# Nanobody mutants against a MIP18 family-like protein

The surface covered by the nanobody consisted mostly of loops, with a few helical residues, and offered leucine, proline and tryptophan side chains alongside exposed backbone. It belonged to a MIP18 family-like domain-containing protein from Pseudomonadota. All structures and outcomes here were computed, not measured.

Target sequence: MSDASPGDPAAPADSAVAAIDPDLLAALAEVLDPELGISIVDLGLVYRAEWTPEGIAVDMTTTAPTCPFGERMATQAKDALRRRFAETPRVHVRLLWDPPWSPERMTEAGRAALGWEPGAPLSDLLH

Starting nanobody sequence: EVQLVESGGGLVQPGRSLTLSCAASGFTGRILLPGWYRQAPGKQRELVAAIIGSSPYYADSVKGRFTISRDNAKNSIYLQMNSLRPEDTALYYCARRSRDDGRIIGVWGQGTQVTVSS

Numbering ran sequentially along each chain, not by an antibody scheme. All mutations were in the binder, and each mutant was compared with the parent sequence, the best design up to that point.

## CDR2 and neighbouring contacts

The first mutant combined S to D at position 55 with Y to V at position 57. S55 had rested against target T63 and W101, and Y57 against target L122. Predicted binding dropped sharply. No reliable pose emerged; a charge beside the tryptophan may have been costly.

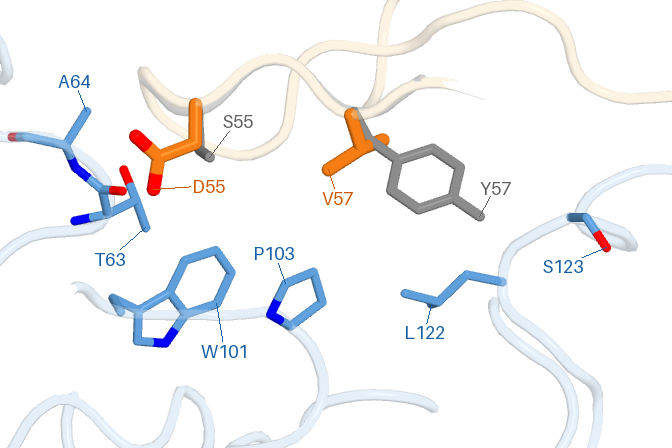
S to D at 55 and Y to V at 57, overlaid on the parent pose near target T63, W101 and L122, with old side chains gray, new ones orange and target residues blue. The close-ups each come from a single predicted structure, whose polar contacts are dashed; the text follows the consensus of the predictions, so the two can differ.

L to V at position 33 accompanied G to A at position 53. L33 had contacted target L114 and L125, while G53 had grazed target E35, L36 and T63. The parent sequence was predicted to be much the better binder. The mutant's placement was uncertain, possibly because position 53 lacked room for a methyl group.

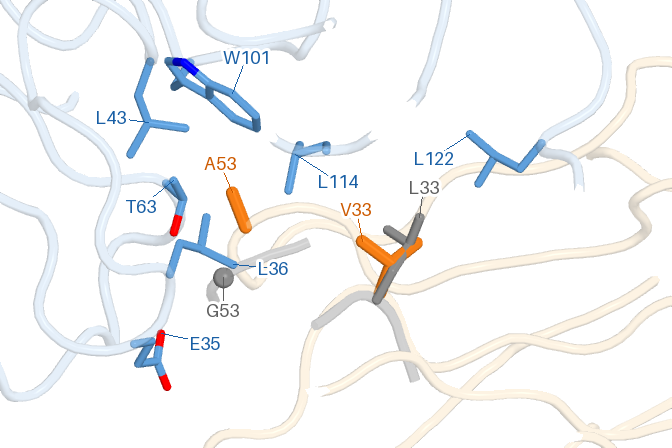
G to A at 53 and L to V at 33, with target E35, L36, T63 and L114.

I to Q at position 52 was paired with S to Y at position 54. I52 had packed against target W101 and P103; S54 had hydrogen-bonded to target E35 and T63 and touched C67. The mutant was expected to be far less able to bind. Its pose was unresolved, but both nonpolar packing and polar bonding plausibly suffered.

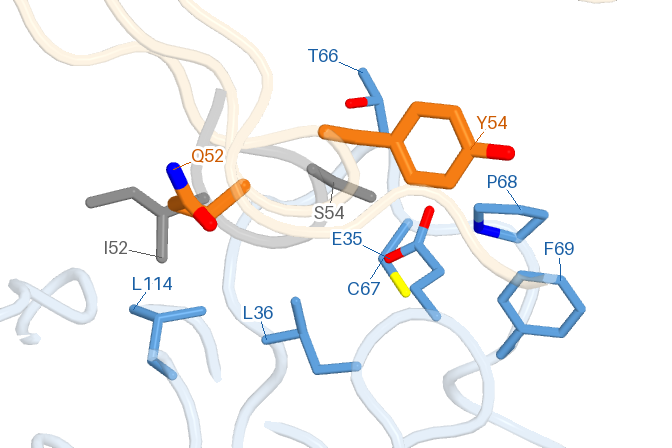
I to Q at 52 and S to Y at 54, overlaid on the parent pose near target E35, C67 and L114.

I to L at position 52 and S to I at position 54 altered the same contact residues. Modelled binding was much lower, with no dependable pose. Isoleucine lacked the hydroxyl that serine had offered target E35, one possible cause.

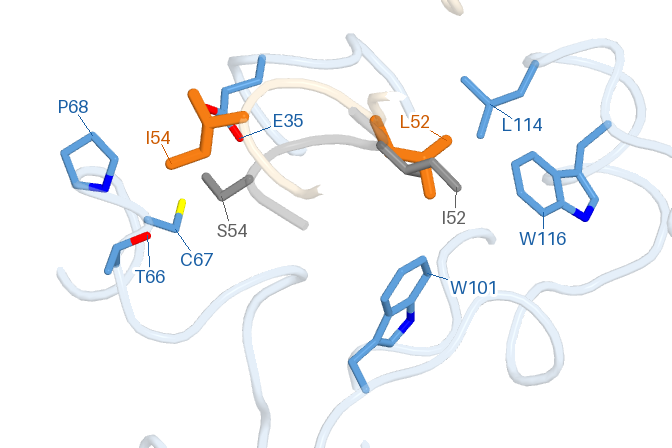
I to L at 52 and S to I at 54, with target E35, C67 and W101.

I to L at position 52 next came with S to A at position 55, changing two neighbours of target W101. The predicted result was a loss of binding. L52 kept both of isoleucine's partners, A55 touched only target T63, and binder R97 gained a hydrogen bond to the target L114 backbone. A poorer fit around the tryptophan may have outweighed that gain.

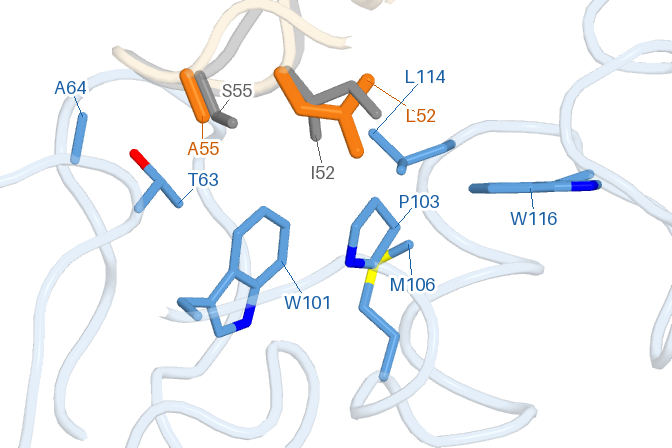
I to L at 52 and S to A at 55, with target T63, W101 and P103.

In CDR1, R to D at position 30 joined L to F at position 33. R30 had hydrogen-bonded to the target P34 backbone and lain along E35 to G37; L33 had met target L114 and L125. The prediction classed this mutant as strongly affinity-reducing. No trustworthy pose remained, perhaps because aspartate's side chain could not donate that bond.

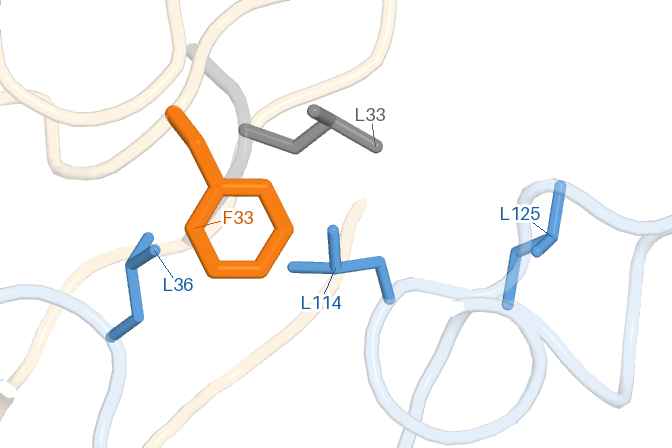
L to F at 33, with target L36, L114 and L125.

I to L at position 52 was combined with S to K at position 55, both originally against target W101. Computed binding fell steeply, and the pose was uncertain. Only position 55 distinguished this from the milder leucine and alanine mutant, suggesting that a long, charged side chain fitted poorly there.

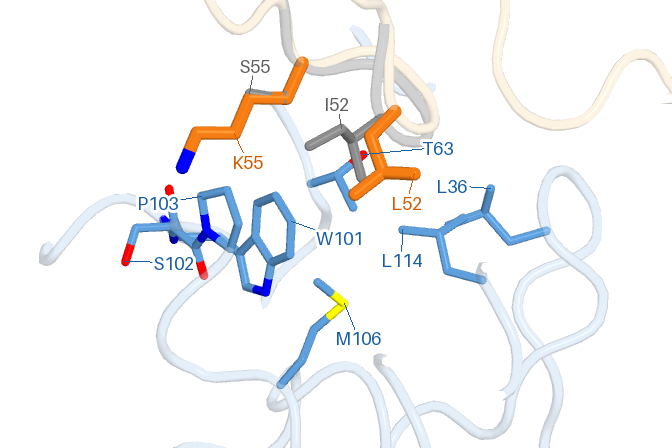
I to L at 52 and S to K at 55, overlaid on the parent pose near target T63, W101 and P103.

S to N at position 54 and I to S at position 104 replaced residues that had contacted target E35 and G115, respectively. The parent sequence was expected to remain by far the better binder. Without a reliable pose, the contacts offered no explanation.

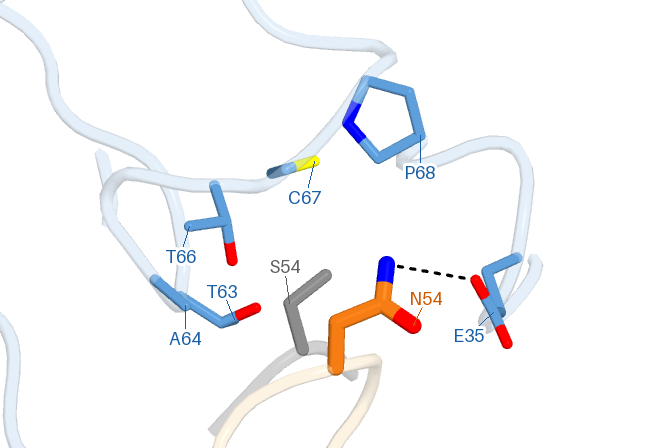
S to N at 54, with target E35, T63 and C67.

I to W at position 52 came with G to N at position 53, where the old residues had bordered target W101 and L36, respectively. The pair was predicted to leave the nanobody much less able to bind. No convincing pose formed, and the added bulk may have crowded CDR2.

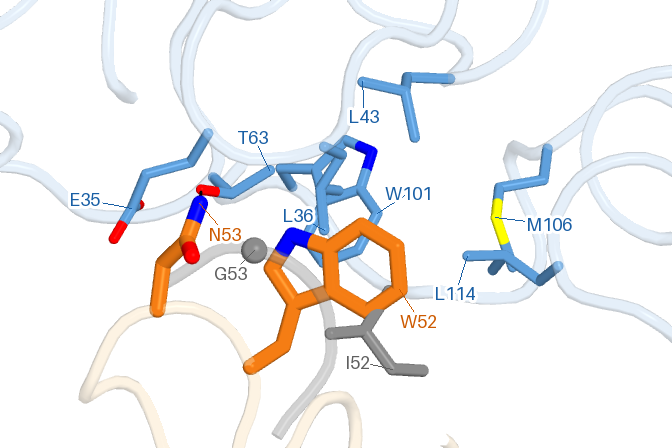
I to W at 52 and G to N at 53, with target L36, T63 and W101.

L to I at position 33 and S to R at position 54 replaced a partner of target L114 and L125 and one of target E35. Predicted binding was lower. The pose was too uncertain to explain this, or to show whether arginine reached the glutamate.

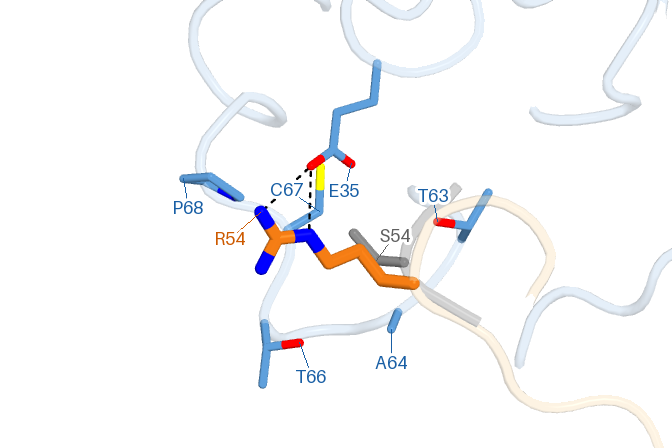
S to R at 54, with target E35, T63 and C67.

## The target surface from L114 to L126

L to V at position 33 was paired with S to G at position 55. The leucine had touched target L114 and L125, and the serine target T63 and W101. The modelled result was an improvement in binding, and this mutant became the parent sequence. V33 met target L114 and W116, while G55 only brushed target T63 and A64. Binder L47 and A50 also reached target W116, and the binder I52 backbone hydrogen-bonded to target T63, although binder R30 left target G37. Smaller residues may have let the loops settle closer. Valine's acceptability here also pointed to alanine at 53 as the earlier liability.

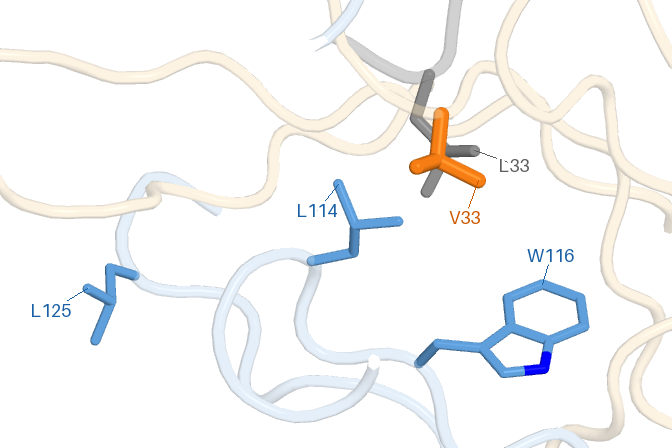
L to V at 33, with target L114, W116 and L125.

G to A at position 55 accompanied Y to L at position 57. The glycine had skimmed target T63 and A64, and the tyrosine now lay against target P103 and W116. The mutant was classed as roughly neutral in predicted affinity and was not kept. The pose shifted: A55 met target T63 and W101, and L57 grazed target L122 and L125. Binder V33, L47 and A50 left target W116, a loss perhaps offset by new packing against target L125 and L126.

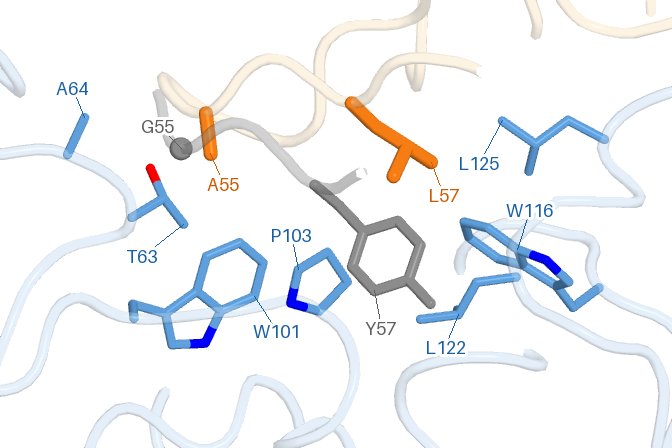
G to A at 55 and Y to L at 57, with target T63, W101, W116 and L122.

Y to L at position 57 was then combined with G to D at position 106. The tyrosine had contacted target P103 and W116, and the glycine had lightly touched target L125 and L126. Predicted binding rose, and both mutations entered the parent sequence. L57 packed against target L122, while D106 merely brushed target L126. Binder V33 exchanged target L114 and W116 for L125, and binder L47 left target W116. Binder Y37 reached target L126, and binder R97 hydrogen-bonded to the target L125 backbone. Closer engagement of this leucine-rich tail probably helped, although neither mutation was tested alone.

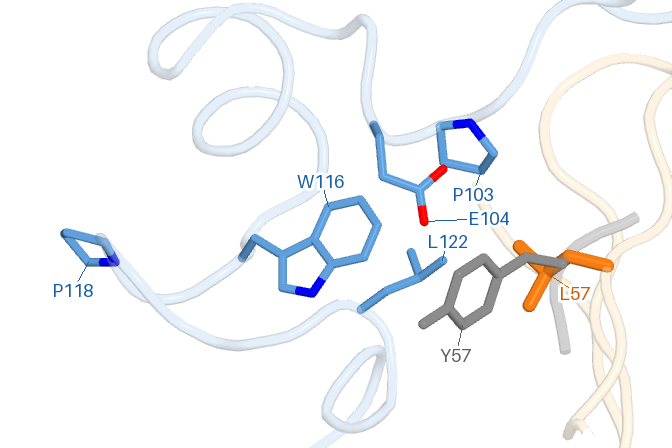
Y to L at 57, with target P103, W116 and L122.

## CDR3 and the other binding loops

R to L at position 96 joined I to N at position 104. R96 had scarcely reached target L126, whereas I104 had covered target G115. The parent sequence was predicted to bind far better. L96 remained marginal, N104 held no stable contact, and binder L32 lost target L114. Losing the nonpolar cover may have mattered, as may an indirect effect of position 96 on loop shape.

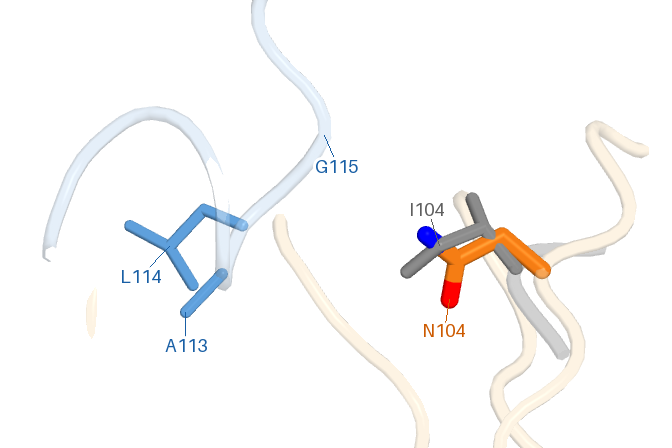
I to N at 104, with target A113, L114 and G115.

I to L at position 52 came with G to H at position 53. I52 had sat against target W101, P103 and L114, and G53 close to target E35, L36 and T63. The mutant was expected to be much less able to bind. It could not be placed reliably, again consistent with little room at 53.

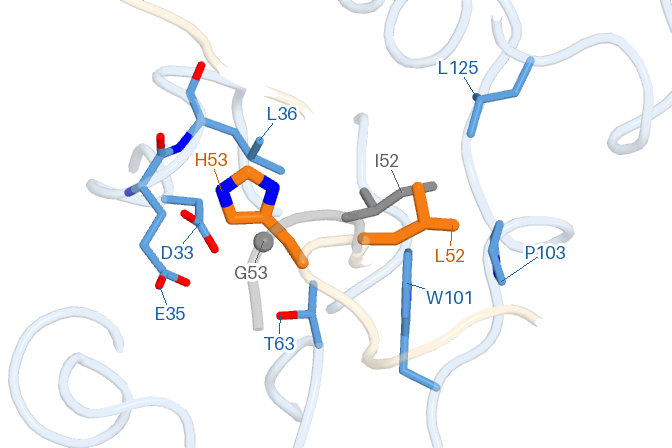
I to L at 52 and G to H at 53, overlaid on the parent pose near target E35, L36 and W101.

V to M at position 33 and I to Y at position 104 replaced residues touching target L125 and G115, respectively. Computed binding was far lower. Yet M33 contacted target L114 and L125, and Y104 hydrogen-bonded to the target backbone at A112 and A113 while lying along A113 to G115. Binder R70 also gained a salt bridge with target E35. These added contacts did not explain the result.

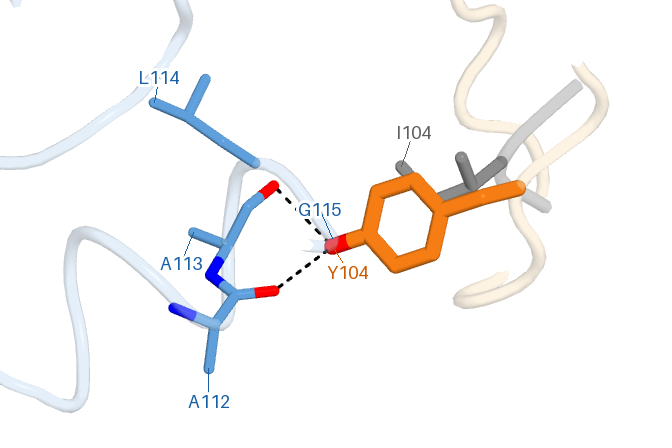
I to Y at 104, with target A112, A113, L114 and G115.

## The whole interface

The best design carried L to V at position 33, S to G at 55, Y to L at 57 and G to D at 106. It was predicted to bind far better than the starting nanobody, with moderate confidence in its interface.

Final sequence: EVQLVESGGGLVQPGRSLTLSCAASGFTGRILVPGWYRQAPGKQRELVAAIIGSGPLYADSVKGRFTISRDNAKNSIYLQMNSLRPEDTALYYCARRSRDDGRIIDVWGQGTQVTVSS

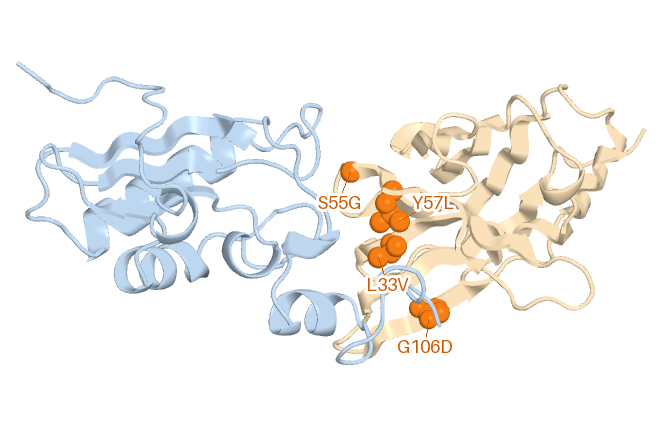
The final complex, with the target pale blue, the binder pale orange and side chains differing from the start as orange spheres.

The predictions favored a compact CDR2: isoleucine at 52 against target W101, P103 and L114, glycine at 53, serine at 54 bonding to target E35 and T63, and glycine or alanine at 55. They also favored nonpolar partners for the target's leucines, supplied by binder L32, V33 and L57 and framework Y37 and W108. Binder arginines 30, 97 and 99 hydrogen-bonded to exposed target backbone, and isoleucine at 104 covered target G115. Although paired mutations left individual effects uncertain, the predictions argued against replacing residues 52 to 54, placing charge at 55, or putting polar or aromatic residues at 104.